Editing a nanobody against a bacterial RNA-binding protein

The target is an RNA-binding protein from bacteria, or possibly one domain of it. Its site consists of a short stretch of helix, the loop that follows, and the end of a nearby strand. The binder is a nanobody, numbered sequentially rather than by an antibody scheme.

Target: MSTTTRNVTLSKQPVELYKILKFEGLCSSGGAAKAAVDGGLVKVNGVVETQKRKQINAGDTVTFANETLLLKLLE

Starting nanobody: QVQLQESGGGLVQAGGSLRLSCAASGRTVSKFLIGWFRQAPGKEREFVAAIFLPVGVTYDADSVKGRFAISRDNAKNTVYLQMNSLKPEDTAVYYCAAVRRPRGEFTSSNFSYWGQGTQVTVSS

The two are predicted to dock like this:
Amino acid sequence: MSTTTRNVTLSKQPVELYKILKFEGLCSSGGAAKAAVDGGLVKVNGVVETQKRKQINAGDTVTFANETLLLKLLE
Amino acid sequence: QVQLQESGGGLVQAGGSLRLSCAASGRTVSKFLIGWFRQAPGKEREFVAAIFLPVGVTYDADSVKGRFAISRDNAKNTVYLQMNSLKPEDTAVYYCAAVRRPRGEFTSSNFSYWGQGTQVTVSS
């Protein structure tokens, strides 16, 4: 299995984990995003995260499926 | 309860193709991770491929990457394993397996529901 990394710019922080998955198109709905997190398929900073509403800030990474998102703050 | 029924196994020559099906019944599995394991004689069950139904994202073992493809029907009640370029070492009993809340690693102990298995035999 391979992953690709891309930068994601946050207009504000913190942002809830499941919303990042939805806003970035990795999941088509909030329900699908919550299911992915609840199922242990999402990593934050390389570690499995199951808290759907985990607070995510600039500098964090989020990994799901074949993508890793590097969160950055908009200046 | 979830019941899983595999079908599509059989005898095929090396280089050939087969398509396995896994039909789920008893309750909807639309939020499950569903996949395939296989077990050759004298070996432990090994992960082959899985699909996370809510999103459609797929995972596959390196040993089958590029040759096998997992997919699903629109109702998310049937999962398919398309097996191409089959080799004698692919000979095994193939099991469908499912879990509601996967725990990250795709080991047999992390799956809750299992089918009875379907034999795939690849002759040279």

At the start, the binder's CDR2 covers a nonpolar patch: Phe52, Pro54, Val55 and Val57 together meet target Ala32, Ala35, Ala36, Leu41, Phe64 and Ala65. In CDR3, Arg100 and Arg101 form salt bridges with target Asp38, while Pro102 and Phe106 lean on target Leu41.

Every structure and outcome here comes from a prediction, and none from an experiment. Each variant is built on and compared with the reference, the best design so far. Edited positions are always the binder's.

The first variant is Val55→Tyr, at a CDR2 valine that rests against target Ala32 and Phe64. It is a much poorer predicted binder, with no reliable placement on the target. A plausible reading is that a large, rigid ring fits badly between the helix and Phe64.

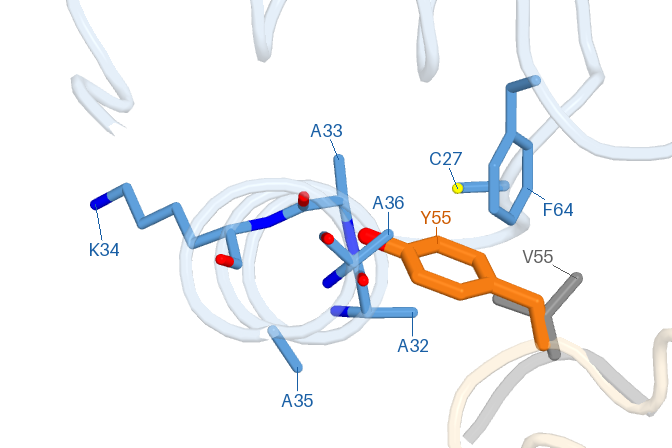
Val55→Tyr, laid onto the earlier design's pose near target Ala32 and Phe64, with the old side chain gray, the new one orange and target residues blue. In every panel, a dashed line is a polar contact in that particular model; the discussion ignores those that don't recur across predictions.

Val55→Ile changes the same valine, together with Glu105→Asp and Ser112→Asp at CDR3 positions that have no lasting target contact. The modelled interaction gets far weaker, and the pose becomes uncertain. These are modest changes, and there are no dependable contacts to show which is responsible or why.

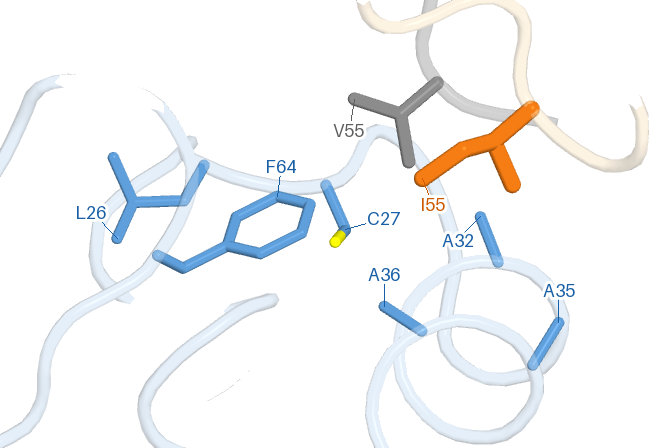
Val55→Ile near target Ala32, Ala36 and Phe64.

Another variant combines Val55→Phe with Arg101→Tyr and Pro102→Thr. Besides the valine, this replaces an arginine paired with target Asp38 and a proline lying on Gly39 and Leu41. The predicted effect is strongly negative, and no convincing complex forms. Both the ring at 55 and the lost charge at 101 are suspects, but their effects cannot be separated.

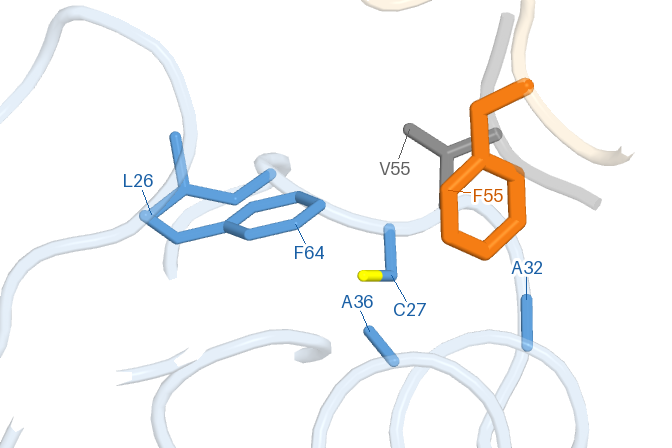
Val55→Phe near target Ala32, Ala36 and Phe64.

Gly104→Ala adds a methyl group to a CDR3 residue that only grazes target Gly40. The result is a far poorer predicted binder without a settled pose. So faint a contact hardly explains this. Glycine can adopt backbone angles that other residues resist, and the loop may depend on that freedom.

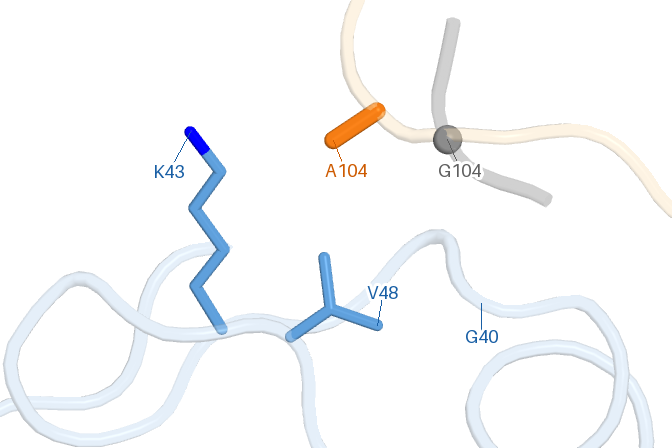
Gly104→Ala near target Gly40, Lys43 and Val48.

Next come Pro102→Leu, Glu105→Asp and Ser109→Gly, all in CDR3. The proline sits on target Gly39 and Leu41, while the other two make no consistent contact. The modelled interaction gets much stronger, and this variant becomes the reference.

Leu102 keeps the contact with Leu41 and forms a hydrogen bond with Gly39, backbone to backbone. Asp105 makes a salt bridge with target Lys43, and Gly109 stays out of the interface. Elsewhere on the binder, framework Phe47 picks up target Met1 and Phe106 leaves Leu41. Leucine has the backbone NH that proline lacks, which may permit the new bond, and the shorter aspartate may hold its charge better placed for the lysine. The credit nonetheless belongs to the edits as a group.

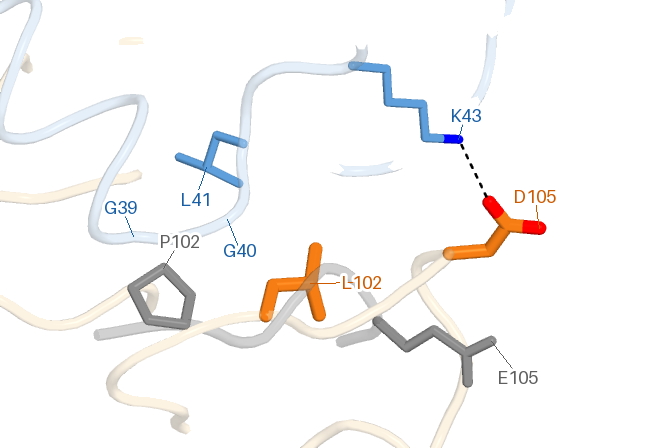
Pro102→Leu and Glu105→Asp with target Gly39, Gly40, Leu41 and Lys43.

Pro54→Ala replaces a CDR2 proline that now just brushes target Ala35. The predicted effect is negative. Alanine makes only glancing contact with Ala32 and Ala35, so little changes at the surface. The proline's value may lie in stiffening the loop.

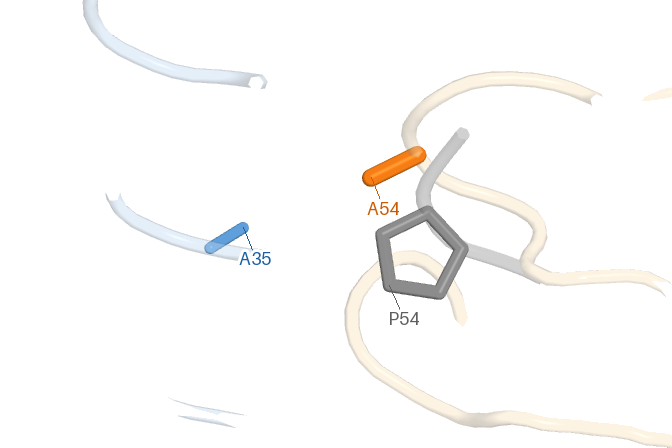
Pro54→Ala beside target Ala35.

With Arg101→Lys, the residue replaced lies against target Asp38 and Gly39 and forms a salt bridge with the aspartate. Predicted binding is essentially unchanged, and the reference keeps arginine. Lysine preserves the salt bridge but gives up the packing, which suggests that charge matters more here than shape.

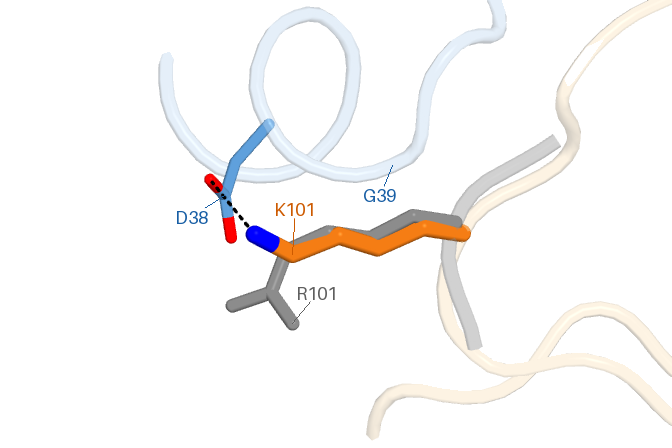
Arg101→Lys with target Asp38 and Gly39.

Ser112→Asp is now tried alone, at a CDR3 serine with no regular contact with the target. This is a better predicted binder, and it takes over as the reference. The aspartate stays clear of the target too, so contacts do not account for the gain. An indirect effect on the loop is possible.

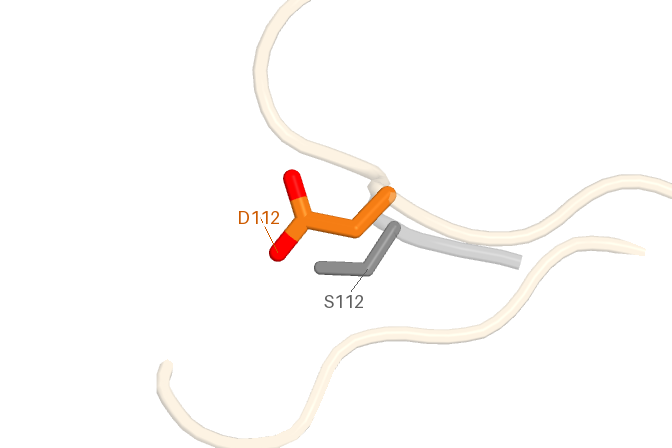
Ser112→Asp, with no target residue close enough to draw.

Val55→Ile also returns on its own, with the valine now resting on target Ala32. The modelled interaction gets stronger, and the edit is carried forward. Isoleucine keeps that contact, while binder Phe52 loses Ala36, Val57 loses Ala65 and Tyr59 loses Leu41. The extra carbon may fill the space a little better, though the contacts do not show it.

The reference now contains Ile55, Asp105 and Asp112, the very edits that fare so badly together on the starting design. The difference is Leu102 and Gly109, so an edit's predicted effect can depend heavily on its background.

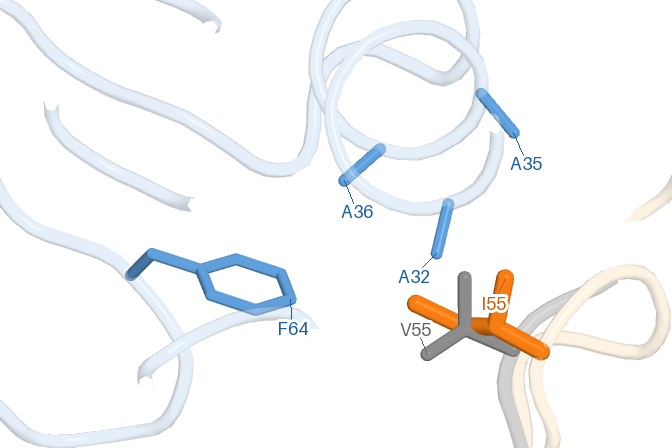
Val55→Ile with target Ala32, Ala35, Ala36 and Phe64.

Val57→Phe enlarges a CDR2 residue that sits against target Phe64. It gives a poorer predicted binder. The new ring still meets Phe64, and binder Phe52 regains Ala36, but Tyr59 comes away from Ala65. The extra bulk probably shifts its neighbours without improving the fit.

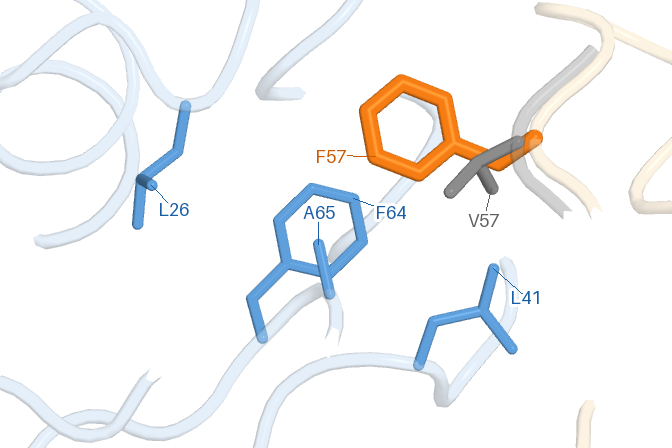
Val57→Phe near target Leu41, Phe64 and Ala65.

Ser108→Glu puts a negative charge at a CDR3 position that does not steadily touch the target. The predicted effect is neutral, and the edit is not kept. Glutamate finds no partner either. Added negative charge in CDR3 therefore does not seem to be a general recipe.

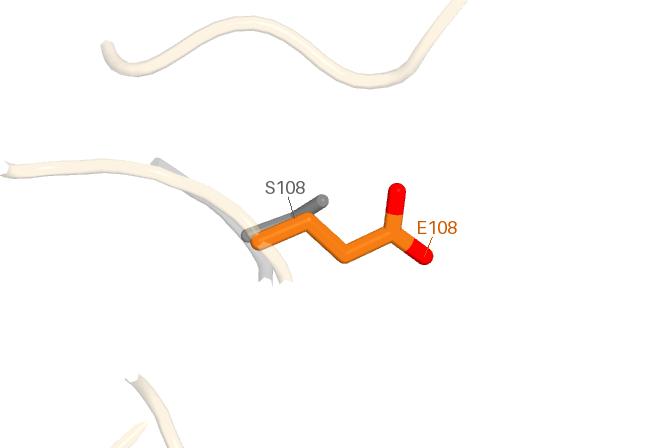
Ser108→Glu, with no target residue near enough to show.

Ile55→Leu, Tyr59→Ala and Arg103→Ser arrive together. The isoleucine touches target Ala32, the tyrosine lies against Met1 and Ala65, and the arginine skims Val48. Modelled binding weakens sharply, leaving no trustworthy pose. Removing the tyrosine ring is a likely cost, but none of these edits is tested alone.

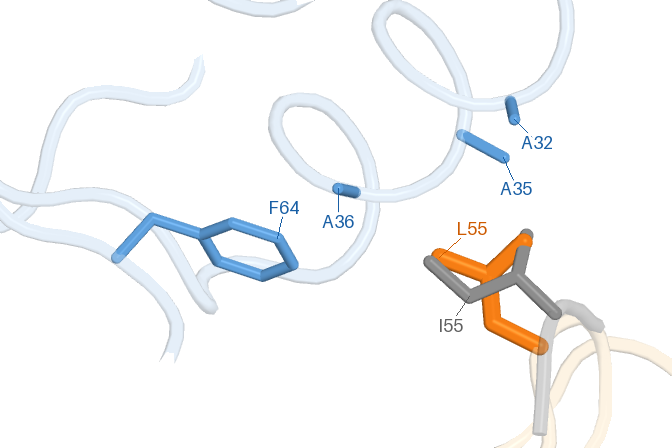
Ile55→Leu near target Ala32, Ala35, Ala36 and Phe64.

Phe52→Met alters the CDR2 residue that spans target Ala35, Gly39 and Leu41. The predicted effect is large and negative, and the nanobody has no clear position on the target. Alanine and glycine leave a shallow surface that a flat ring can cover. A narrow, flexible methionine is presumably a poor substitute, although it is also nonpolar.

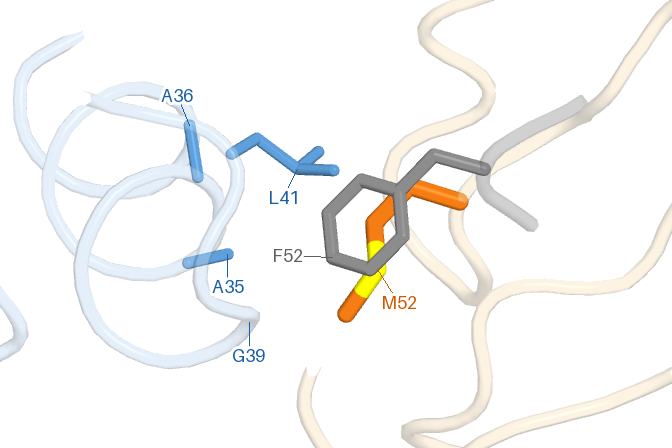
Phe52→Met near target Ala35, Gly39 and Leu41.

Ile55→Met brings the same side chain to the position resting on target Ala32. The modelled interaction stays about as strong, so isoleucine remains. Methionine reaches Cys27 and Phe64 as well as Ala32, and binder Phe52 recovers Ala36. The spot seems to accept a flexible nonpolar chain, but touching more of the target need not improve predicted binding.

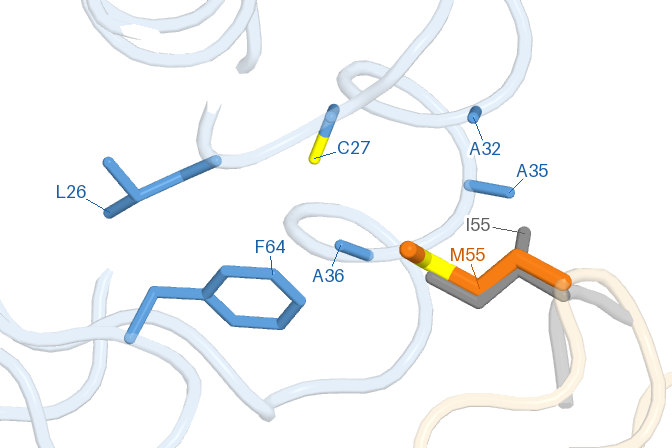
Ile55→Met with target Cys27, Ala32 and Phe64.

Another combination is Leu33→Gly, Leu102→Pro and Gly104→Ser. Leu33, in CDR1, touches target Leu41. Leu102 bonds to the Gly39 backbone and lies on Gly40 and Leu41, and Gly104 lightly meets Lys43 and Val48. This is a much poorer predicted binder, whose placement is unresolved. It strips packing from Leu41, removes a backbone NH and replaces the glycine where alanine is already costly. Any of these could contribute.

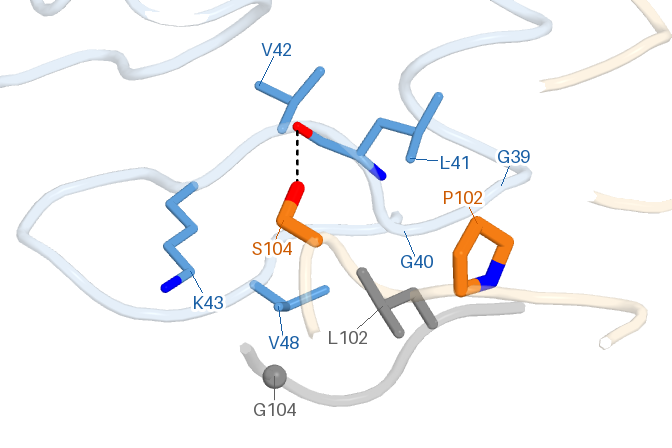
Leu102→Pro and Gly104→Ser near target Gly39, Gly40, Leu41, Lys43 and Val48.

Phe52→Pro is combined with Arg103→Tyr and Phe106→Leu. Phe52 covers target Ala35, Gly39 and Leu41, Arg103 is at the fringe of Val48, and Phe106 now rests on Met1. The modelled interaction becomes far weaker, again without a dependable pose. Losing the ring at 52 may be enough, given the methionine result, but the other edits could share the blame.

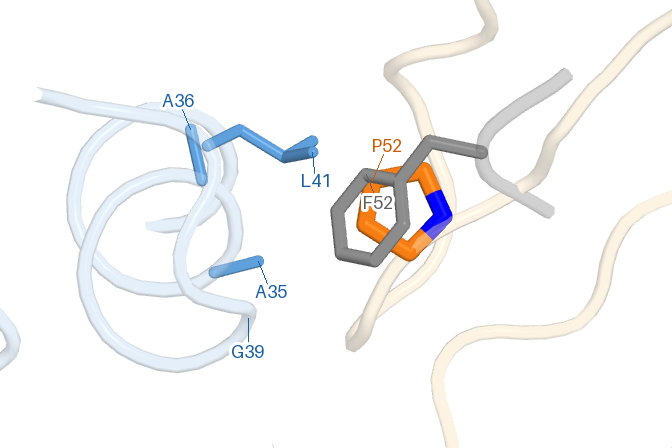
Phe52→Pro near target Ala35, Gly39 and Leu41.

The best design overall carries Val55→Ile, Pro102→Leu, Glu105→Asp, Ser109→Gly and Ser112→Asp. It is a far better predicted binder than the starting nanobody, and its interface is modelled with confidence.

Final nanobody: QVQLQESGGGLVQAGGSLRLSCAASGRTVSKFLIGWFRQAPGKEREFVAAIFLPIGVTYDADSVKGRFAISRDNAKNTVYLQMNSLKPEDTAVYYCAAVRRLRGDFTSGNFDYWGQGTQVTVSS

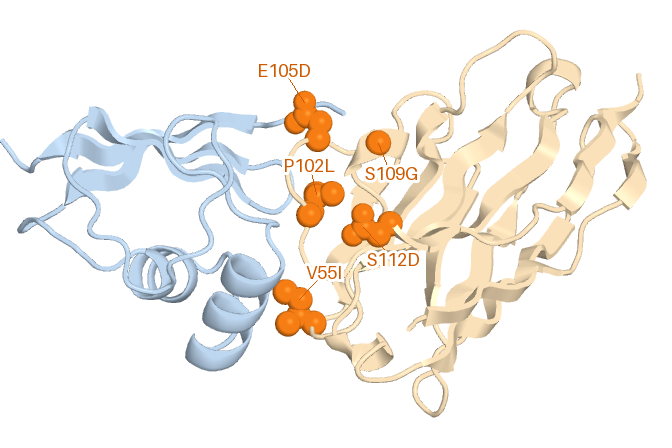
The whole final complex, with the target pale blue, the binder pale orange and the side chains that differ from the start as orange spheres.

The predictions favor a binder that covers this target's nonpolar patch and matches the charges beside it. On the binder, that means the Phe52 ring over target Ala35, Gly39 and Leu41, a medium aliphatic side chain such as isoleucine at 55 against Ala32, and a compact valine at 57 against Phe64. Binder Leu33 and Leu102 also surround Leu41, with Leu102 bonding to the Gly39 backbone, while the rings of Phe47, Tyr59 and Phe106 gather around target Met1.

For charge, the favored design sets Arg100 and Arg101 against target Asp38, with lysine an acceptable stand-in at 101, and Asp105 against Lys43. Asp112 helps without a direct contact. The predictions argue against aromatic bulk at binder positions 55 and 57, against giving up the ring at 52, and against replacing Pro54 or Gly104, which scarcely touch the target but probably shape the loops that do.